A tryptophan on one of the target's helices is the most distinctive residue of this site, which mixes aromatic and aliphatic side chains with charged ones. The target is a DUF6896 domain-containing protein from Sphingobacteriaceae, and the binder is a 92-residue minibinder. Every structure and outcome here reflects how a predictive model sees the interface, and none comes from an experiment.

Target sequence: MKKIEEAVIDYFEFIIGYKILIDQKGIEESSFINKGKGELGLYKYHYHGAGCRLEKEGVICEYDYLPTNDYPIKFSSWKLFEFMETNPKWKAQDYNLDDVHHSLMTLVEKKKLFLLDLNGVMFPIFQIKDIRF

Starting binder sequence: MNLVAVFRDMFSDNQGSGMVHEIYLSEDGDFVVLVVDKEDAEELKKILERAFRTEAELYPDEEEDIAEIWVPSEAVERVMERIFGSSREALQ

Backbone model:
Amino acid sequence: MKKIEEAVIDYFEFIIGYKILIDQKGIEESSFINKGKGELGLYKYHYHGAGCRLEKEGVICEYDYLPTNDYPIKFSSWKLFEFMETNPKWKAQDYNLDDVHHSLMTLVEKKKLFLLDLNGVMFPIFQIKDIRF
Amino acid sequence: MNLVAVFRDMFSDNQGSGMVHEIYLSEDGDFVVLVVDKEDAEELKKILERAFRTEAELYPDEEEDIAEIWVPSEAVERVMERIFGSSREALQ
Repeated sequence: MKKIEEAVIDYFEFIIGYKILIDQKGIEESSFINKGKGELGLYKYHYHGAGCRLEKEGVICEYDYLPTNDYPIKFSSWKLFEFMETNPKWKAQDYNLDDVHHSLMTLVEKKKLFLLDLNGVMFPIFQIKDIRF
Repeated sequence: MNLVAVFRDMFSDNQGSGMVHEIYLSEDGDFVVLVVDKEDAEELKKILERAFRTEAELYPDEEEDIAEIWVPSEAVERVMERIFGSSREALQ
């Protein structure tokens, strides 16, 4: 069974529309965000390393680190599960909702995810601390 | 546990697989019922069956472009109790 960390990264890439390259260092591949633009369409490459670069319609931006502060990386166990069931790679791994949740809780115990306390929210909300896990 | 609220949270932004028009409990409370677009019903049924490790029932309407998915309340409660239990412990 593939590790849940990989599913979290794949889901984040799906949301933002960019590829993230874990452990990639330097400038060989990176994703950039639009410089000087406020909001972007987020369905472009996202590479991870010493910097991140996101593209939209030929406009390129660069960060010194992953732009987690600029993009919501919060997700519930339900939304991750739903993504996994609609993604052929992850559907084949046969995770159920309970498996997803408890795998995410393991990452919280290892301090790789934050579990947010959202009073009145029915599903737990997780926040990515650092996509390099 | 408010099972209707659980499902409303799941589909609150409708960013998922389909249009969920209505969510309610069956008269006896044994099922949570989702009224959905017929075209989305088979996929959503399978997703819910896997989420809650149960078999759900699908009742397409003969005339309207909608269907009902009936999910056993006990199965939803079982899974959600395990999820809530571990979450509450971690947040202490």

At the start, binder M10 and F11 in helix 1 and I47 in helix 2 lie against that tryptophan, target W78. Binder V6, M10 and M80 meet target F123, while binder R50, R53 and R82 pair with acidic target residues. Each step makes swaps in the running best, initially this design, and swap positions always refer to the binder.

Step 1 swaps M to F at position 10 and M to F at position 80, and scores far below the starting design. In helix 1, F10 still touches target W78 and F123 but loses the backbone hydrogen bond to W78. In helix 3, F80 stays against target F123. A rigid ring may fit less well than flexible methionine at one of these sites, but the paired swaps do not reveal which.

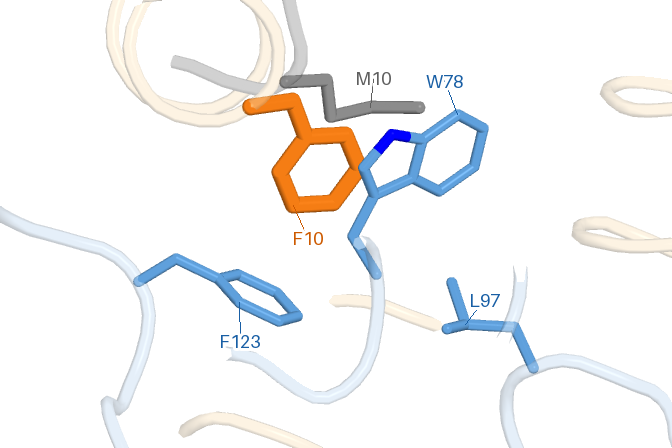
M to F at position 10, with the old side chain in gray, the new one in orange and target W78, L97 and F123 in blue. Here and below, any dashes link polar atoms that lie close in one sampled model; only those that persist from model to model count as bonds in the text.

Step 2 combines D to S at position 9 with M to F at position 80, and the modelled interface improves. Like the aspartate, S9 in helix 1 touches target M122 and hydrogen-bonds to the target F123 backbone. F80 stays on that phenylalanine. Binder I47, L48 and F84 gain packing on target F81, W78 and G120 respectively, perhaps outweighing lost hydrogen bonds to target W78 and H101. Both swaps are carried forward, and the tolerance of F80 here points to F10 as the likelier problem in step 1.

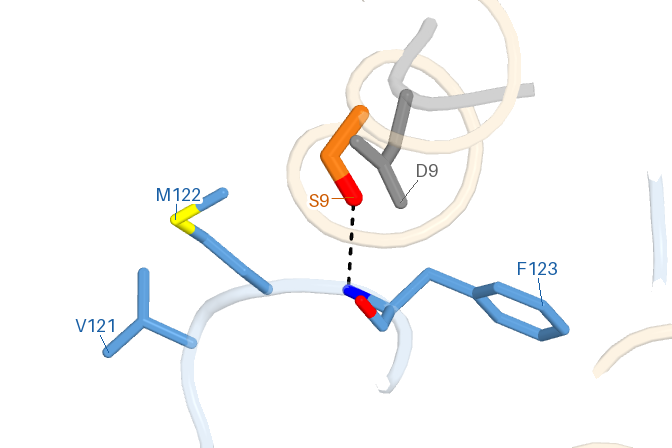
D to S at position 9, beside target V121, M122 and F123.

With A to E at position 51 and L to V at position 91, step 3 ranks far worse than the running best. Previously, A51 in helix 2 touched target F81 and made a backbone hydrogen bond with target L97, while loop residue L91 met target L115. The model cannot place the variant reliably. A carboxylate plausibly suits the nonpolar surroundings of position 51 poorly, though the shorter valine may also contribute.

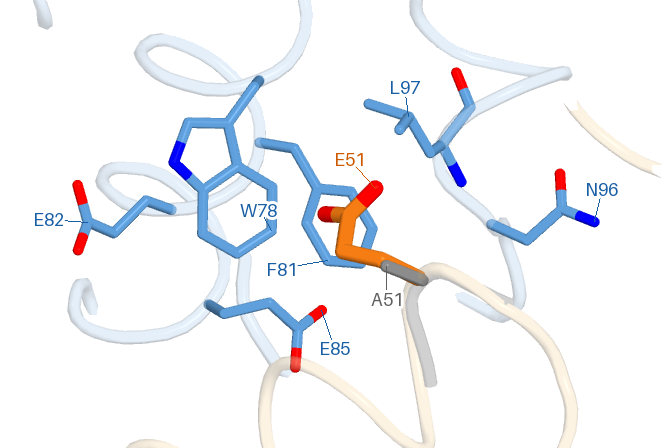
A to E at position 51, overlaid on the earlier pose near target W78, F81, E85 and L97.

Step 4 makes the swaps D to G at position 13, M to I at position 19 and I to R at position 47, and outperforms the running best in silico. In helix 2, R47 trades packing on target W78 and F81 for contact with target E82, E85 and T86, forming a salt bridge with E82. This acidic patch may compensate for the nearby positive charge of target R53. In the loop, I19 gains contact with target R53, and G13 grazes target D64 where the aspartate grazed target K79. All three swaps are kept, and none can be credited alone.

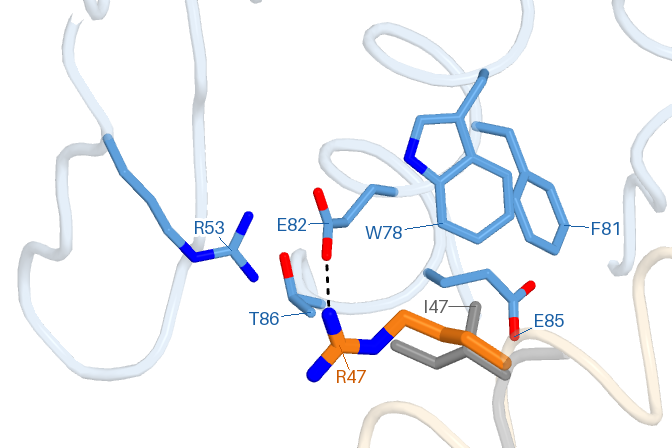
I to R at position 47 among target R53, W78, F81, E82, E85 and T86, with the old binder overlaid on the new pose.

Step 5, S to A at position 17 and I to R at position 83, gives a design far less likely to bind, by the model. Loop residue S17 only brushed target H48 and E62, whereas I83 in helix 3 nestled among target L97, H101, F123 and P124. No dependable arrangement emerges for the variant. Placing a long, charged side chain in that largely hydrophobic pocket is the more plausible cause.

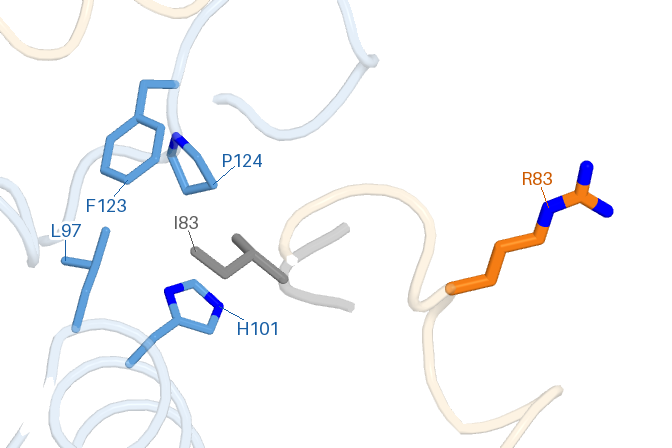
I to R at position 83, overlaid on the earlier pose with target L97, H101, F123 and P124.

Step 6 swaps A to M at position 5, L to W at position 48 and A to Y at position 51, and the modelled interface deteriorates sharply. A5 in helix 1 scarcely reached target V121. In helix 2, L48 rested on target W78, and A51 on target F81 and L97. All three replacements add bulk, so crowding is a reasonable inference, but the variant's placement is too uncertain to confirm it.

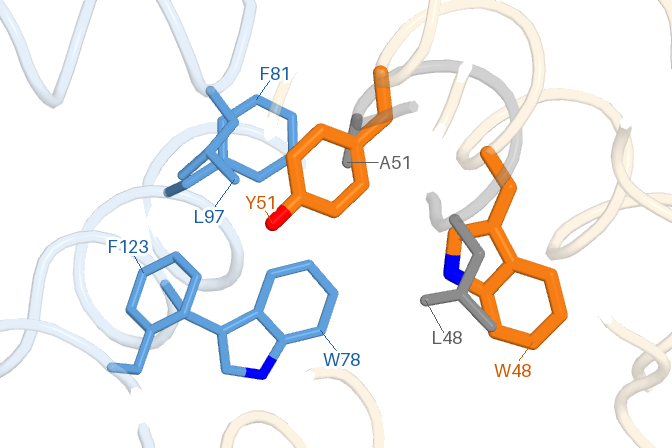
A to Y at position 51 and L to W at position 48, with target W78, F81, L97 and F123.

In step 7, S to Q at position 17 and I to Q at position 83 together score below the running best. Q17 has no lasting target contact. Q83 keeps target H101 and F123 and adds a hydrogen bond to target S77, but gives up target L97 and P124. Other contacts shift in both directions, and the new polar bond apparently does not make up for the lost hydrophobic packing.

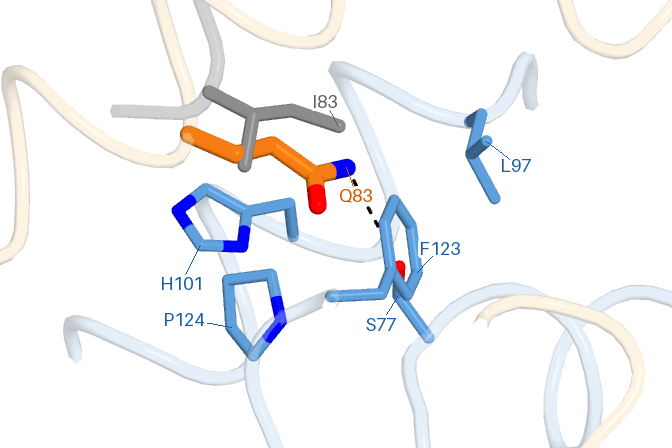
I to Q at position 83, among target S77, L97, H101, F123 and P124.

Step 8 pairs F to Y at position 80 with L to W at position 91, and underperforms in silico. Y80 retains target F123 and adds packing and a hydrogen bond to the backbone at target M122. W91 lies on target L115, L116 and D117, whereas the leucine touched target L118. Meanwhile binder V6 leaves target F123, binder S9 loses its hydrogen bond there, and binder F84 leaves target G120. The larger rings may be gaining contacts at their neighbours' expense.

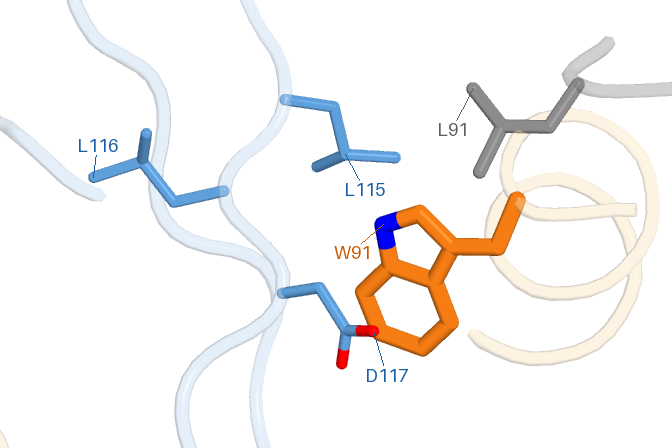
L to W at position 91 beside target L115, L116 and D117, with the old binder overlaid on the new pose.

Step 9 swaps M to L at position 10 and I to L at position 83, and ranks far worse. L10 keeps target W78 and F123. L83 keeps target L97, H101 and F123 and adds a backbone hydrogen bond to H101, but loses target P124, which binder S87 now touches. These modest changes do not explain so large a drop, though side-chain shape may matter at either position.

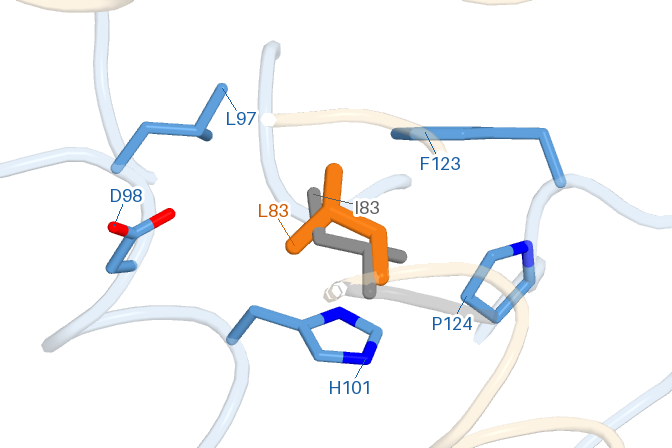
I to L at position 83, with target L97, D98, H101, F123 and P124.

Step 10 brings R to Y at position 50, R to N at position 53 and R to L at position 82, and scores far below the running best. Binder R50 in helix 2 had formed salt bridges with target E85 and D94, while binder R53 in the following loop and R82 in helix 3 both paired with target D98. The model finds no convincing complex, plausibly because the binder has lost the positive charges that complemented this acidic surface.

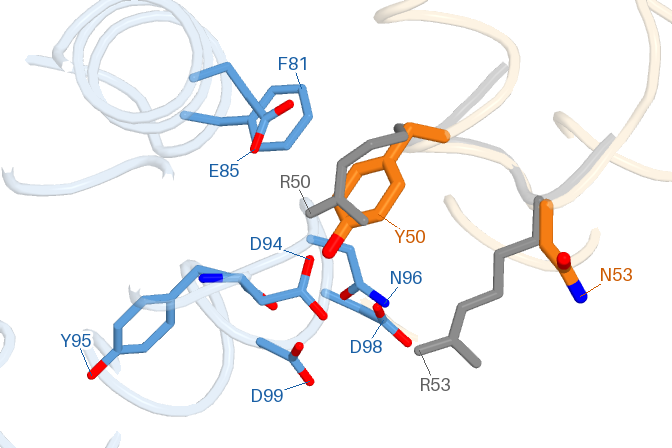
R to Y at position 50 and R to N at position 53, overlaid on the earlier pose near target E85, D94, D98 and D99.

After S to M at position 9, L to Y at position 48 and A to I at position 51, the step 11 design is much less likely to bind, by the model. S9 had lain along target M122 and the F123 backbone, L48 on target W78, and A51 on target F81 and L97. The new contacts cannot be read with confidence. As in step 6, added bulk on helix 2 may prevent a close approach, although the methionine could share responsibility.

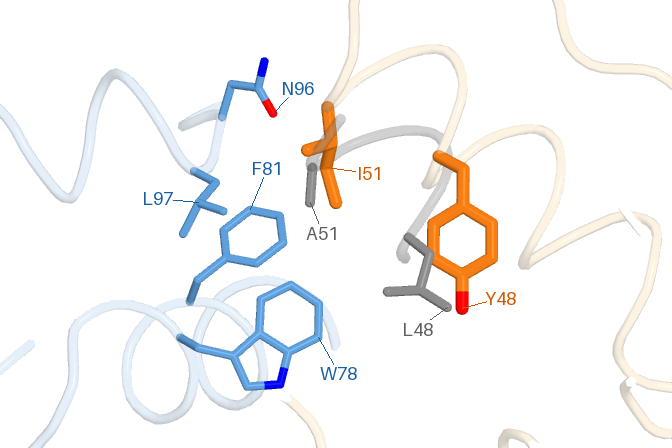
A to I at position 51 and L to Y at position 48, with target W78, F81, N96 and L97.

Step 12 swaps M to S at position 10, S to T at position 17 and F to L at position 52, and underperforms heavily in silico. The variant has no well-defined position on the target. Loop residue S17 and helix 2 residue F52 had made only glancing contacts, whereas M10 spanned target W78 and F123. A small, polar serine probably cannot fill that space, making it the leading suspect.

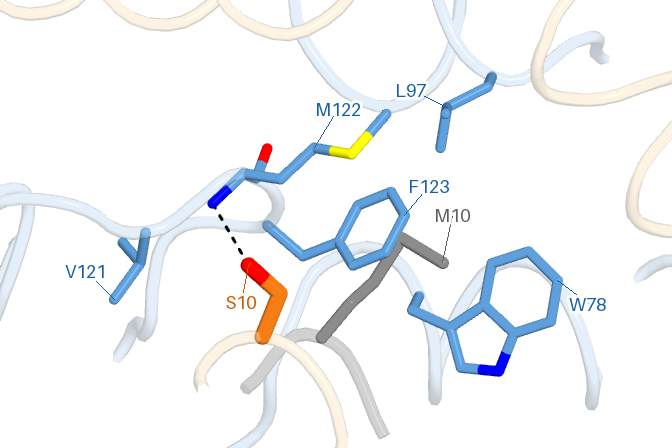
M to S at position 10, near target W78, L97, M122 and F123.

Step 13 combines G to A at position 13, A to Q at position 51 and L to Y at position 91, and the modelled interface deteriorates greatly. G13 had skimmed target D64, A51 had touched target F81 and L97, and L91 had met target L118. The model settles on no trustworthy placement. Enlarging position 51 has now repeatedly accompanied this result, which suggests limited room, though other swaps were always present.

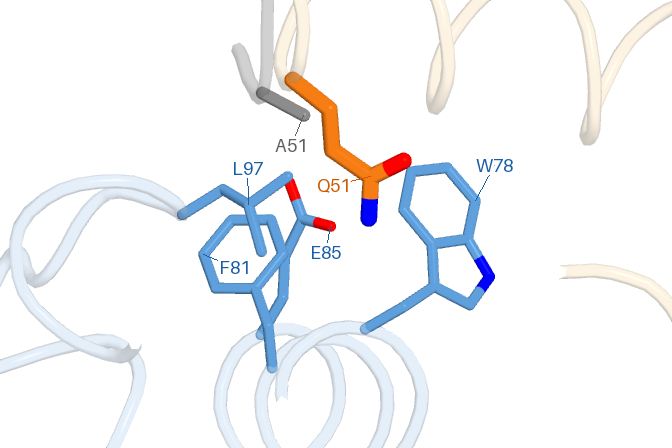
A to Q at position 51, among target W78, F81, E85 and L97.

Step 14 swaps N to Q at position 14 and E to R at position 43, and ranks better than the running best. Loop position 14 has no persistent target contact before or after. In helix 2, R43 forms a salt bridge with target E55 where the glutamate had no steady partner, so the charge reversal is the likelier contributor. Binder R47 gains packing on target W78 and a salt bridge with target E85, but leaves target T86. Binder R50 exchanges its salt bridges for a hydrogen bond to the target K91 backbone. Both swaps are carried forward.

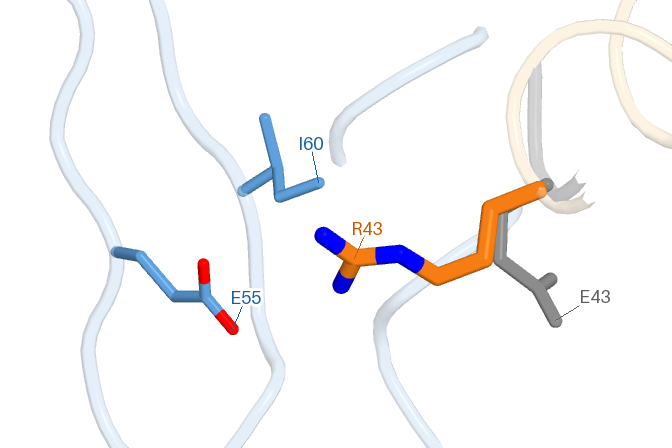
E to R at position 43, beside target E55 and I60.

With G to E at position 18, F to N at position 52 and R to F at position 53, step 15 scores far below the running best. Loop residue G18 had a backbone hydrogen bond to target H46, whereas E18 sits near the like charge of target E82. N52 gives up packing on target L97, and F53 loses both contact with target N96 and a salt bridge with target D99. Repulsion and lost contacts could each play a part.

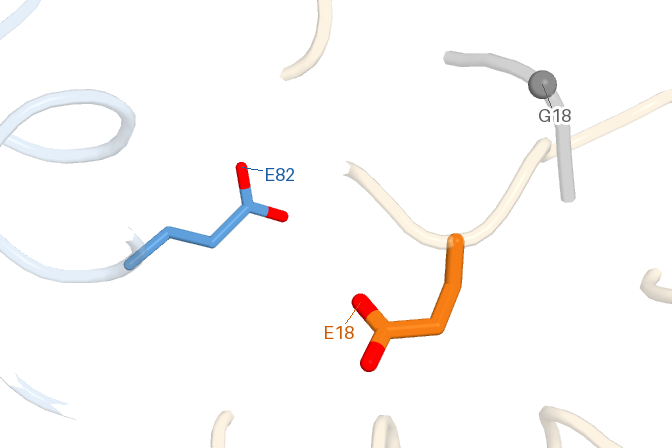
G to E at position 18 near target E82, with the old binder overlaid on the new pose.

Step 16, M to Y at position 10 and I to D at position 19, ranks far worse. Y10 keeps target W78 and F123, reaches target L97 and hydrogen-bonds to target S77, while D19 adds a salt bridge with target R53. However, binder V6, S12 and L44 lose their respective contacts with target F123, D64 and W78. In keeping with step 1, a ring at position 10 may disturb the surrounding fit despite its own added contacts.

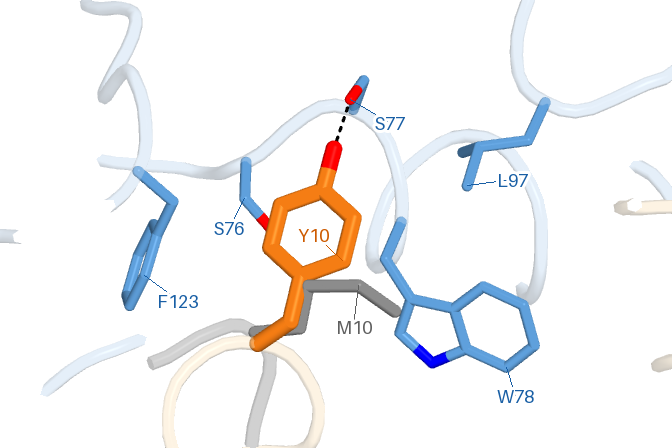
M to Y at position 10, with target S77, W78, L97 and F123.

Step 17 swaps S to K at position 12 and F to M at position 80, and scores about level with the running best. In the loop, K12 replaces a hydrogen bond to target D64 with packing on target A50. M80 meets target F123 as the phenylalanine did, suggesting that either hydrophobic side chain can serve. Neither swap is kept.

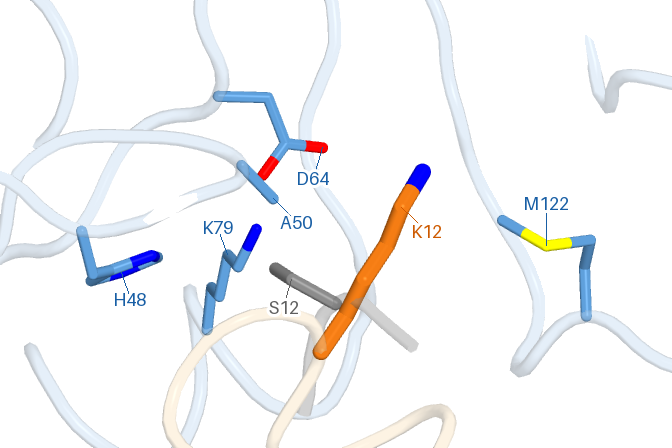
S to K at position 12, near target H48, A50, D64 and K79.

In step 18, G to T at position 18 and R to S at position 53 leave the ranking essentially unchanged. T18 rests against target H46 in place of the backbone hydrogen bond. S53 loses the salt bridge with target D99 but hydrogen-bonds to target N96. These exchanges may roughly balance, and the running best stays as it is.

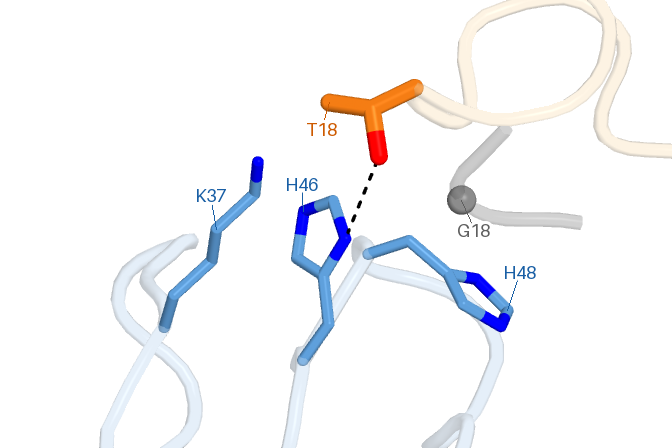
G to T at position 18, beside target K37, H46 and H48.

Step 19 pairs F to Q at position 11 with I to M at position 19, and performs about the same in silico. Q11 in helix 1 still lies on target W78, and M19 on target R53, so neither contact seems to demand one particular side chain. Binder Q14 gains a hydrogen bond to target E82, while binder S12 and F84 lose target D64 and L118 respectively. The swaps are not adopted.

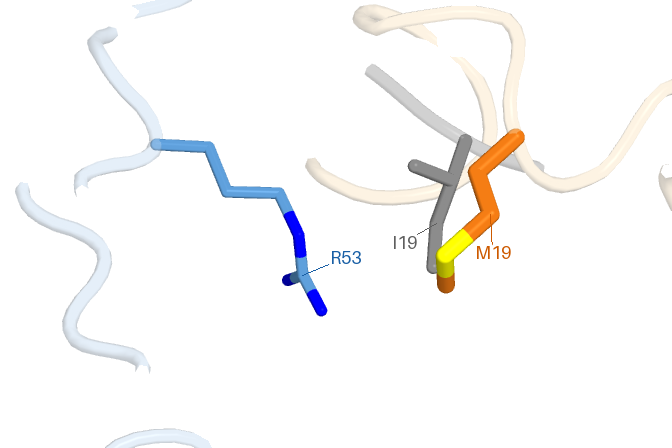
I to M at position 19, beside target R53.

The overall best is the design from step 14, which ranks far better than the start in silico. It carries S9 and F80 from step 2, G13, I19 and R47 from step 4, and Q14 and R43 from step 14.

Final binder sequence: MNLVAVFRSMFSGQQGSGIVHEIYLSEDGDFVVLVVDKEDAERLKKRLERAFRTEAELYPDEEEDIAEIWVPSEAVERVFERIFGSSREALQ

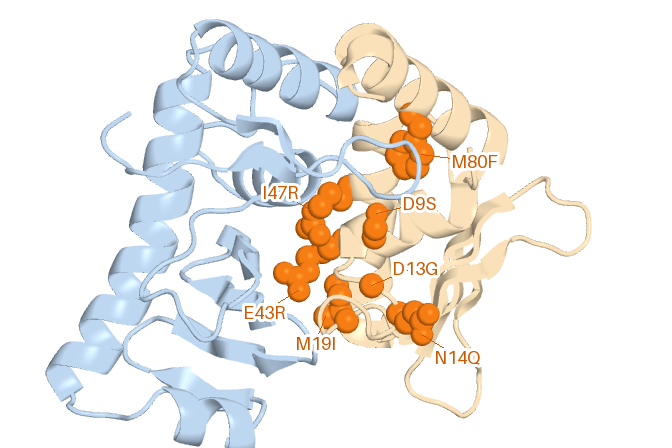
The final complex, with the target in pale blue, the binder in pale orange and the side chains that differ from the start as orange spheres.

Against this target, the predictions favor a closely fitted hydrophobic centre, although each positional preference is inferred from grouped swaps. On the binder, that means flexible methionine at position 10 against target W78 and F123, leucine at 48 on target W78, small alanine at 51 beside target F81 and L97, and isoleucine at 83 among target L97, H101, F123 and P124. Phenylalanine or methionine suits position 80.

Around this centre, the predictions favor binder arginines facing the target's acidic and polar groups: position 43 toward E55, 47 toward E82 and E85, 50 toward E85 and the nearby loop backbone, and 82 toward D98. Binder positions 11, 12, 18, 19 and 53 appear to allow some substitution. The predictions disfavor enlarging positions 48 and 51, placing a ring or a shorter side chain at 10, making 83 polar or charged, stripping several arginines at once, and bringing an acid near target E82. Even leucines at 10 and 83 together rank far worse, so the centre appears to need the proper shape as well as hydrophobicity.